How can a binder hold a surface where exposed strand backbone, polar side chains and small nonpolar patches sit side by side? It has to cover the nonpolar parts while giving each buried polar group a partner to make up for lost water. Here that surface belongs to a CENP-V/GFA domain-containing protein from Pleosporineae, and the binder is a nanobody.

Target sequence: MTDPAPTKPPLPVFDPQNCQTYPASCHCGIVQYSVLLSPPLAESKVVSCNCSICTRNGYLLVYPERSQLQVKSGEEMLRGYSFGRKRNLHRFCGSCGSAVWFDPRMAEFGDAPPDLLGVNVRMLHGVKVEELDVVHVEDTNL

Starting nanobody: DVQLQASGGGSVQAGGSLRLSCVASQNIVNEYLMGWYRQVPGSQRERVALIFGTRINYAGSVEGRFTISRDNAKNSIYLQMNNLKPEDSAVYYCRANEGRDYWGQGTQVTVSS

Backbone model:
């Protein structure tokens, strides 16, 4: 009788006719970057995962390819954190602590393309969180 | 705030080549989504090529014949157009996008058979 737990939505197919870039930064502004999304964020499914790191960081995630993210400045301030099996590299600003994205290091671990990042959309400028189409995903390994 | 100036259009016979240039008023071509679009009267503007970082996309009708590139030092993007066909005749516009769109005024390309 109960609805099944939500599953992670399939990745959208990149459509060059329906794409947008978003400026992004950490809170202090040292790390500046741009994210190319297709579809644009307002049309995207955004993932909220209940695993411990996602909950603590407040991640609201989209999964662009690595080539869809470009760091403008401040890369030297980025720090990395990994735990558990030490695969995902969670990047944050060493000055203000903002959690910017995580890197599953797919190429290094031999995963099939596409080579994705988990990008925290909270750092994108002009985002109205209450307007996002959020899908809540349950991680059984909390 | 961003201004784009496209140039390099002209008339050429089928099979010929042209190179379009687009100069931005600010140092943005390495950071913004940049591209070329084209339009014939009575039709919607269509994508020709996009560039963002190392990522490049072409319309199927021009793939293998056109090459987009950029020169960060000159704050410019280019469209090298080879093996031109009469159906490539259009006004070509450059585009810059970060948060919003900026468009150049366009440059006419005419290909005669």
């Amino acid at each position: 009788m109960t609805d099944p737990a939500p599953t992670k939505p399939p990745l959208p197919v990149f459509d060059p006719q329906n794409c947008q870039t978003y400026p992004a930064s950490c809170h202090c502004g040292i790390v500046q970057y741009s994210v190319l999304l297709s579809p644009p964020l307002a049309e995207s499914k955004v993932v909220s995962c209940n695993c411990s790191i996602c909950t603590r960081n407040g991640y609201l995630l989209v999964y662009p390819e690595r080539s869809q993210l470009q760091v403008k400045s401040g890369e030297e301030m980025l720090r990395g954190y990994s735990f558990g099996r030490k695969r995902n590299l969670h990047r944050f600003c060493g000055s203000c602590g903002s959690a910017v994205w995580f890197d599953p290091r797919m190429a290094e671990f031999g995963d099939a393309p596409p080579d994705l990042l988990g990008v925290n959309v909270r750092m994108l400028h002009g985002v109205k969180v209450e307007e996002l189409d959020v899908v809540h995903v349950e991680d059984t390994n909390l | 705030d961003v201004q784009l100036q496209a140039s390099g259009g002209g008339s050429v016979q089928a099979g010929g080549s042209l190179r379009l240039s687009c100069v931005a008023s600010q140092n943005i071509v390495n950071e913004y989504l940049m591209g070329w679009y084209r339009q014939v009267p009575g039709s919607q503007r269509e994508r020709v090529a996009l560039i963002f970082g190392t990522r490049i996309n072409y319309a199927g009708s021009v793939e293998g014949r056109f090459t987009i590139s950029r020169d960060n030092a000159k704050n410019s993007i280019y469209l090298q157009m080879n093996n031109l066909k009469p159906e490539d005749s259009a006004v070509y516009y450059c585009r810059a996008n970060e948060g919003r769109d900026y468009w150049g005024q366009g440059t006419q390309v005419t290909v005669s058979s």

All structures and binding changes described here come from computation, not experiment. Residues are numbered sequentially along each chain, not by an antibody scheme. Each variant carries one replacement in the nanobody and is compared with the baseline, the best design so far.

Q: What does Phe52Val do in CDR2?

A: It is predicted to be strongly deleterious. The phenylalanine lies against target Thr21, Ser34, Leu36, Gln68 and Gln70, whereas the valine variant has no reliable modelled binding position. Valine is probably too small to span this patch.

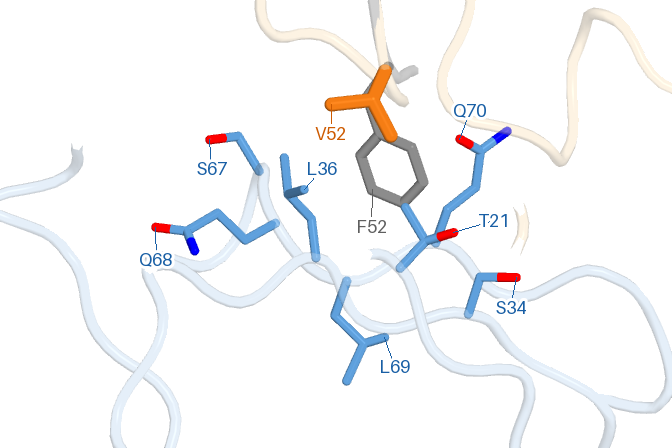
Phe52Val laid onto the baseline pose near target Thr21, Leu36 and Gln70, with the old side chain gray, the new one orange and target residues blue. Here and below, any dashes link polar atoms that lie close in one sampled model; only those that persist from model to model count as bonds in the text.

Q: How does Arg100Gln fare in CDR3?

A: The predicted effect is neutral. Both side chains only graze target Gln20, so the positive charge seems to contribute little. The baseline keeps arginine.

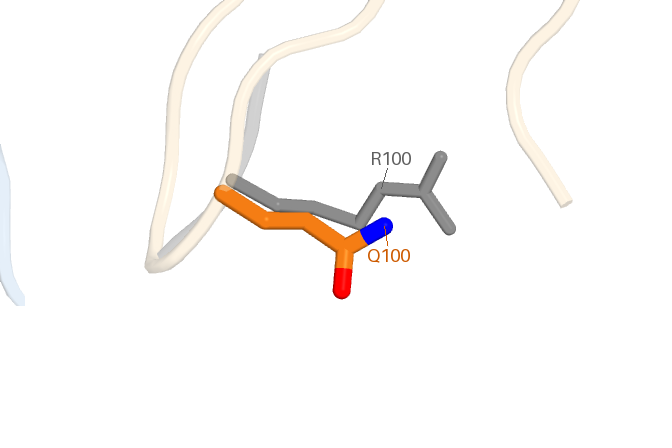
Arg100Gln, with no target residue near enough to draw.

Q: What about Phe52Gln?

A: This is predicted to be very harmful. The ring's contacts across the target strands give way to an uncertain arrangement. Glutamine can hydrogen-bond, but its flexible, polar side chain is presumably a poor cover for target Leu36.

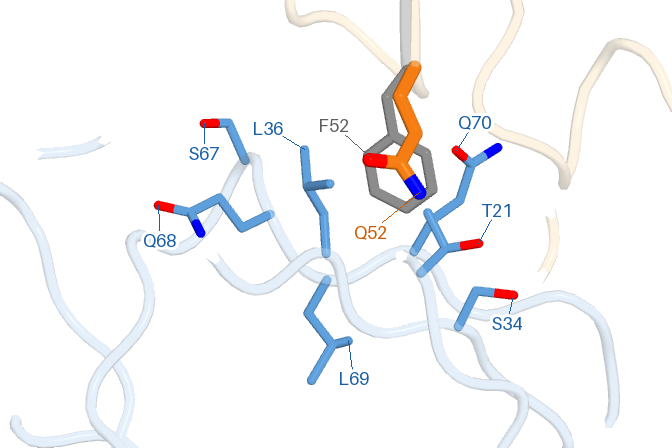
Phe52Gln laid onto the baseline pose, with target Thr21, Ser34, Leu36 and Gln68.

Q: What follows from Asn97Thr in CDR3?

A: It is predicted to be deleterious. Asn97 hydrogen-bonds to target Thr21 through both backbone and side chain, and with threonine the complex cannot be placed with confidence. A short, branched alcohol probably cannot reproduce the amide's geometry.

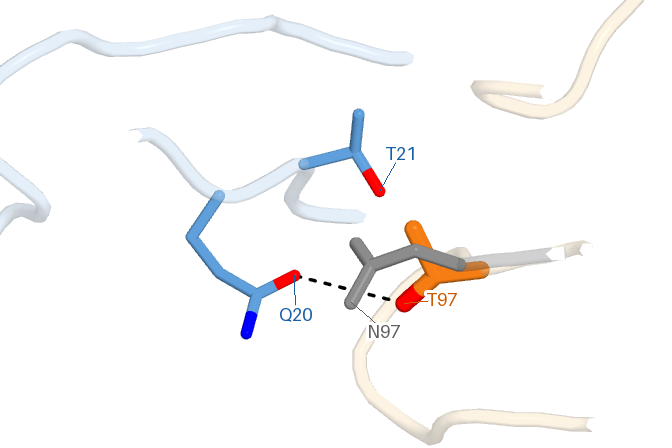
Asn97Thr beside target Gln20 and Thr21.

Q: How does Gly99Leu, also in CDR3, compare?

A: It is predicted to be beneficial and becomes the baseline. Leucine keeps glycine's backbone hydrogen bonds to target Gln20 and Thr21 and adds packing against Tyr22 and Pro23. Covering those rings plausibly explains the gain, though other contacts shift too. The backbone of binder Glu31 gains a hydrogen bond to target Ser34, binder Asn30 and Gly53 lose theirs to target Gln70, and binder Leu33 eases away from target Thr21.

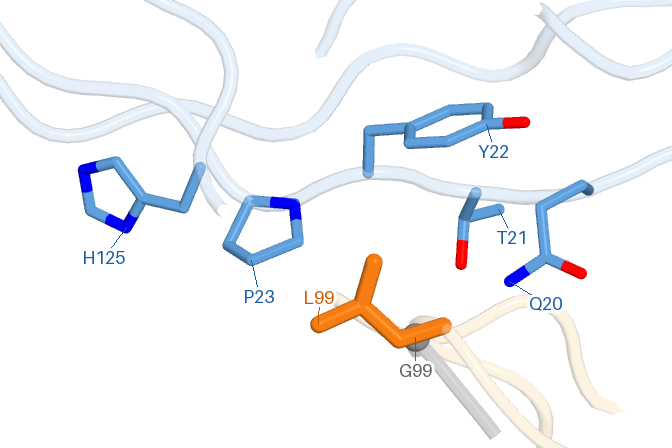
Gly99Leu with target Gln20, Thr21, Tyr22 and Pro23.

Q: What happens with Phe52Leu?

A: The replacement is predicted to be severely harmful. In this baseline the ring also reaches target Leu69, but leucine yields no dependable pose. Hydrophobicity alone appears insufficient without phenylalanine's size and flat face.

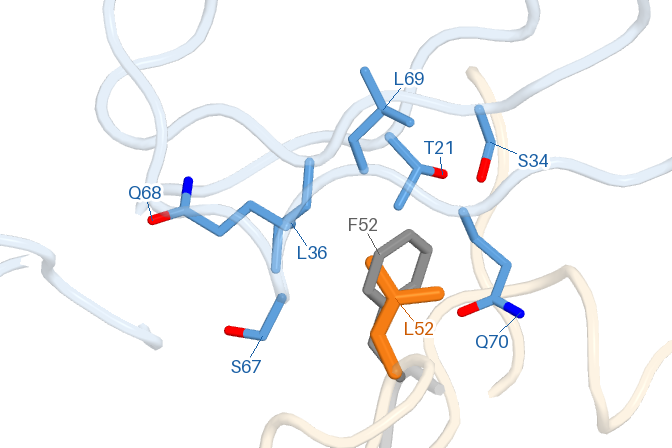
Phe52Leu with target Leu36, Gln68, Leu69 and Gln70.

Q: And Asn97Ser?

A: A strongly deleterious effect is predicted. Where asparagine hydrogen-bonds to target Thr21, serine makes only glancing contact. Its hydroxyl probably falls short of the amide's partners.

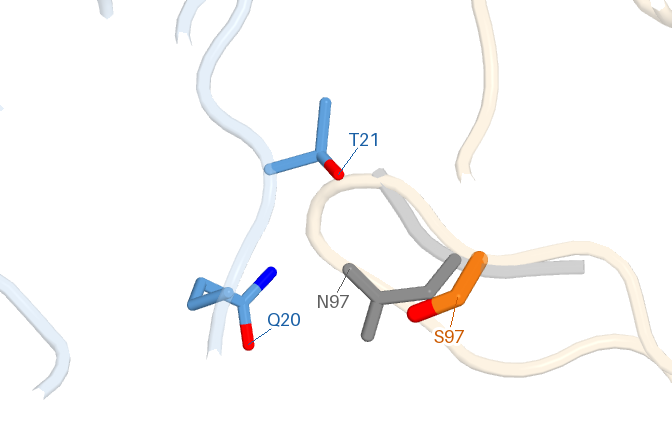
Asn97Ser beside target Gln20 and Thr21.

Q: What is the effect of Phe52His?

A: It is predicted to be highly deleterious. Phenylalanine's broad packing is replaced by no trustworthy docking at all. Histidine is aromatic too, but likely too small and polar for the patch around target Leu36.

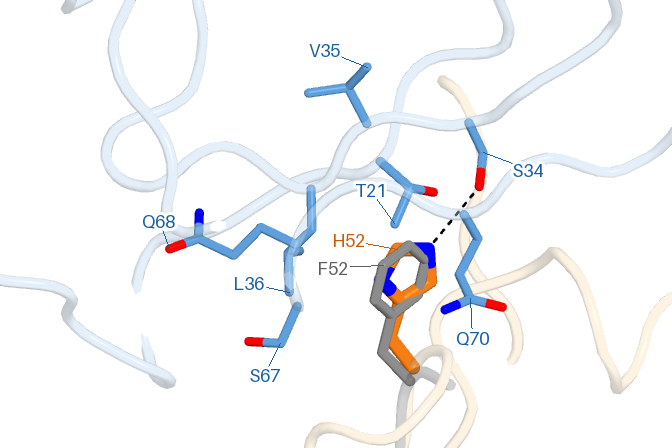
Phe52His with target Thr21, Ser34, Leu36 and Gln70.

Q: How does Asn57Asp fare in CDR2?

A: It is predicted to be helpful, and joins Leu99 in the baseline. The two residues are nearly the same shape and both rest against target Pro16. The main difference is a negative charge, but the contacts do not explain the gain.

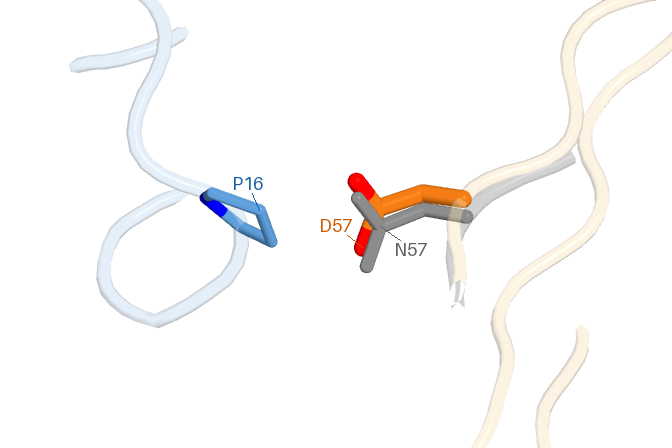
Asn57Asp next to target Pro16.

Q: What does Asn97Tyr do?

A: This one is predicted to be very harmful. Asparagine's hydrogen bonds to target Thr21 give way to an unresolved binding position. Since shorter residues also fare badly, the position seems to need the amide's particular reach and bonding pattern.

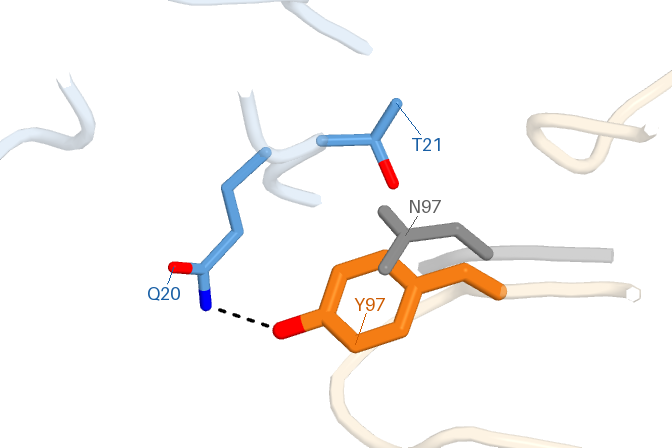
Asn97Tyr beside target Gln20 and Thr21.

Q: What about Glu98Asp in CDR3?

A: It is predicted to be harmful. Glutamate lies against target Tyr22 and Pro23, hydrogen-bonds to Ser34 and forms a salt bridge with Lys72. Aspartate keeps only the Pro23 contact, suggesting that a chain one carbon shorter cannot reach the other partners.

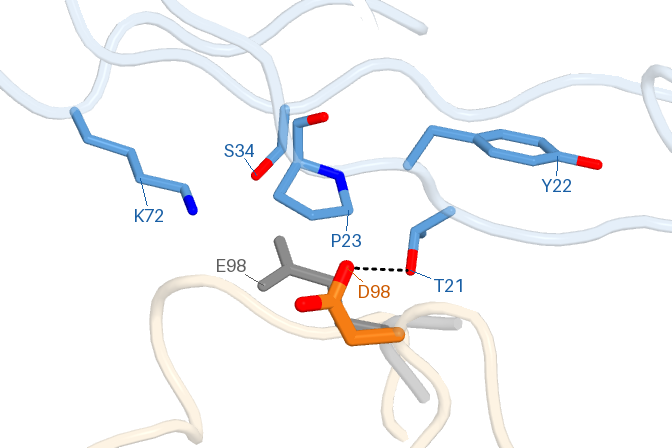
Glu98Asp with target Tyr22, Pro23, Ser34 and Lys72.

Q: And Glu98Gln?

A: Glutamine is predicted to be beneficial and is carried forward with Asp57 and Leu99. It gives up the salt bridge to target Lys72, but keeps the Ser34 hydrogen bond and the packing on Tyr22 and Pro23, and adds contact with Thr21. Taken with the aspartate result, this suggests that length matters more than charge. A neutral amide may also cost less to shield from water.

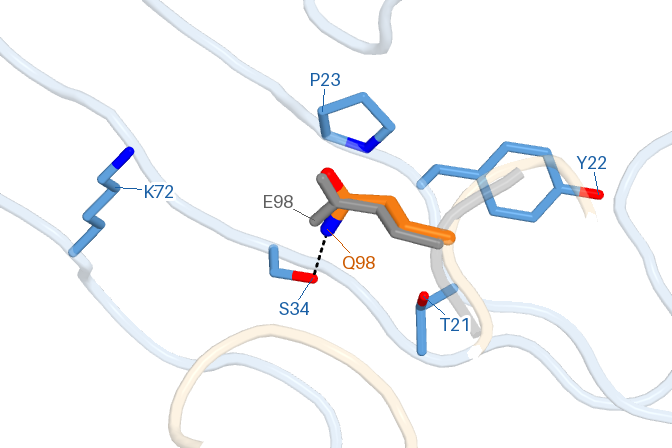
Glu98Gln with target Thr21, Tyr22, Pro23, Ser34 and Lys72.

Q: What follows from Leu50Phe in CDR2?

A: It is predicted to be harmless but no better, so leucine stays. The ring keeps the contact with target Pro16 and extends to Phe14, while binder Leu33 settles against target Thr21 and Leu36. Extra contact does not necessarily improve a design.

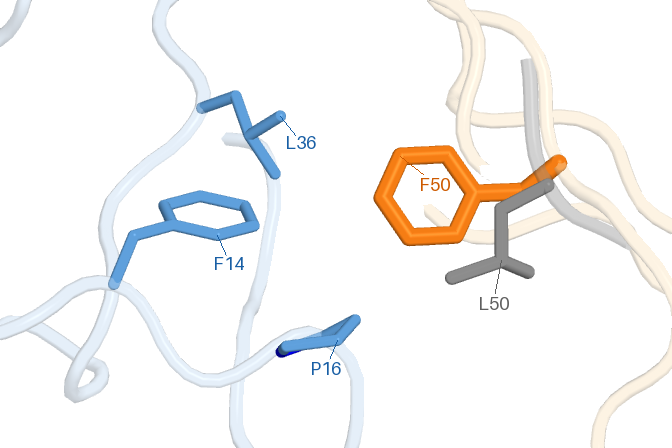
Leu50Phe with target Phe14, Pro16 and Leu36.

Q: How does Leu33Ile fare in CDR1?

A: The prediction is strongly deleterious. Leucine only brushes target Cys19, Thr21 and Leu36, while isoleucine packs against the last two, so the contacts do not account for the loss. Branching next to the backbone might disturb the loop or its neighbours.

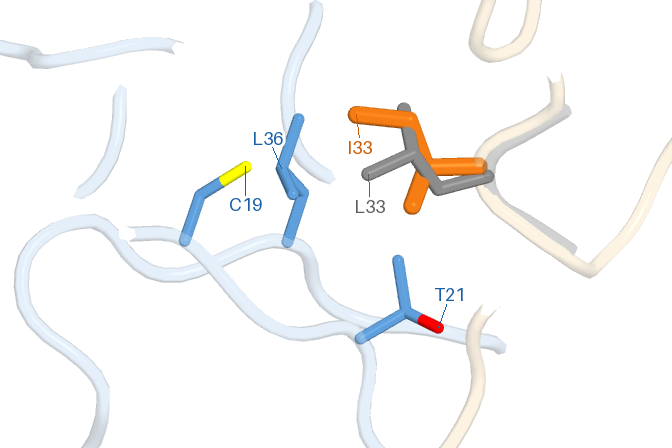
Leu33Ile with target Cys19, Thr21 and Leu36.

Q: What happens with Phe52Ile?

A: It is predicted to be severely deleterious. The ring's footprint now includes target Val35, and isoleucine leaves the placement of the complex in doubt. Like valine and leucine, it probably lacks the breadth to fill this space.

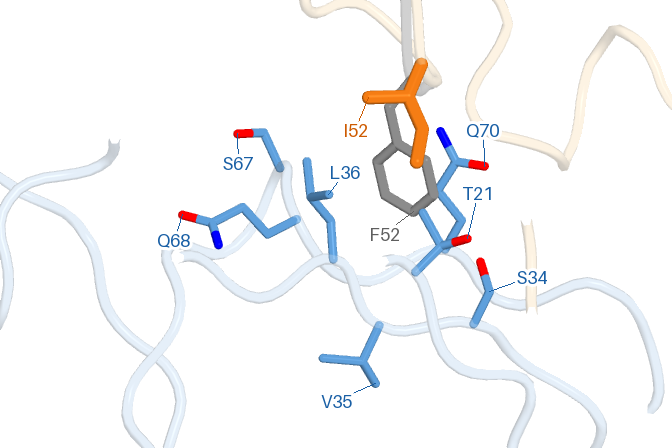
Phe52Ile with target Ser34, Val35, Leu36 and Gln70.

Q: What is the effect of Glu31Pro in CDR1?

A: A very harmful effect is predicted. In this baseline, glutamate lies along target Lys72 and forms a salt bridge with it. Proline keeps the backbone hydrogen bond to target Ser34 but loses both Lys72 contacts. That loss is a likely cause, and proline's rigid ring may also strain the loop.

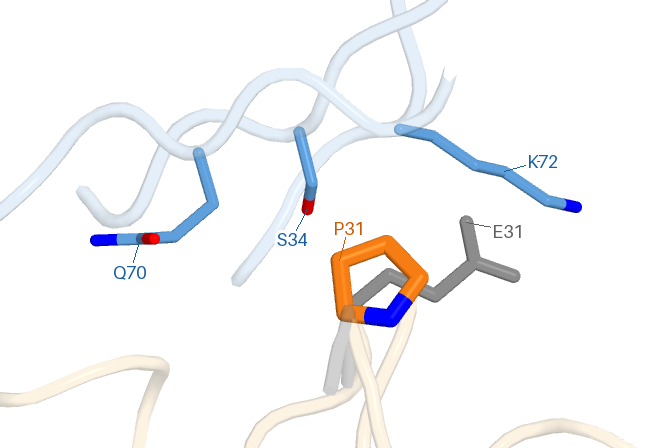
Glu31Pro with target Ser34, Gln70 and Lys72.

The best design overall carries Asn57Asp + Glu98Gln + Gly99Leu. It is predicted to bind far better than the starting nanobody, with a confidently modelled interface.

Final nanobody: DVQLQASGGGSVQAGGSLRLSCVASQNIVNEYLMGWYRQVPGSQRERVALIFGTRIDYAGSVEGRFTISRDNAKNSIYLQMNNLKPEDSAVYYCRANQLRDYWGQGTQVTVSS

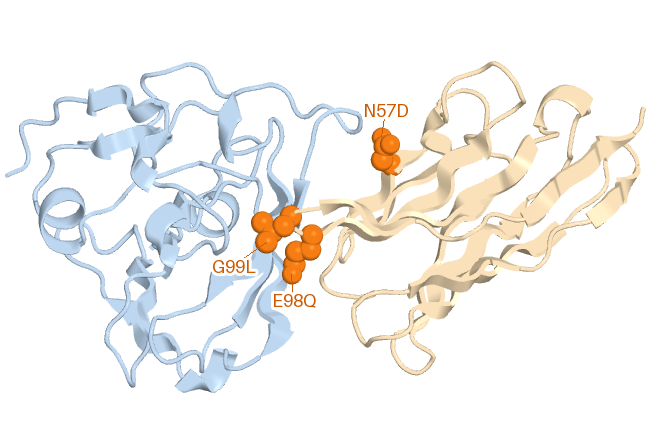
The final complex, with the target pale blue, the binder pale orange and side chains that differ from the start as orange spheres.

What this target wants, as far as the predictions go, is a broad nonpolar ring over its strands and well-placed hydrogen bonds alongside. They favor phenylalanine at binder position 52, covering the patch around target Leu36, and asparagine at 97, bonding to target Thr21. Position 98 suits glutamine, long enough to reach target Ser34, and 99 suits leucine, covering target Tyr22 and Pro23. Glutamate is favored at 31, opposite target Lys72, and aspartate at 57, for unclear reasons.

Binder Arg47 rests on target Pro16, and binder Arg55 bonds to target Glu65 and Ser67, but neither position is varied here. Positions 50 and 100 tolerate the replacements tried. The predictions argue against smaller or more polar side chains at 52, shorter or bulkier ones at 97, aspartate at 98, isoleucine at 33 and proline at 31.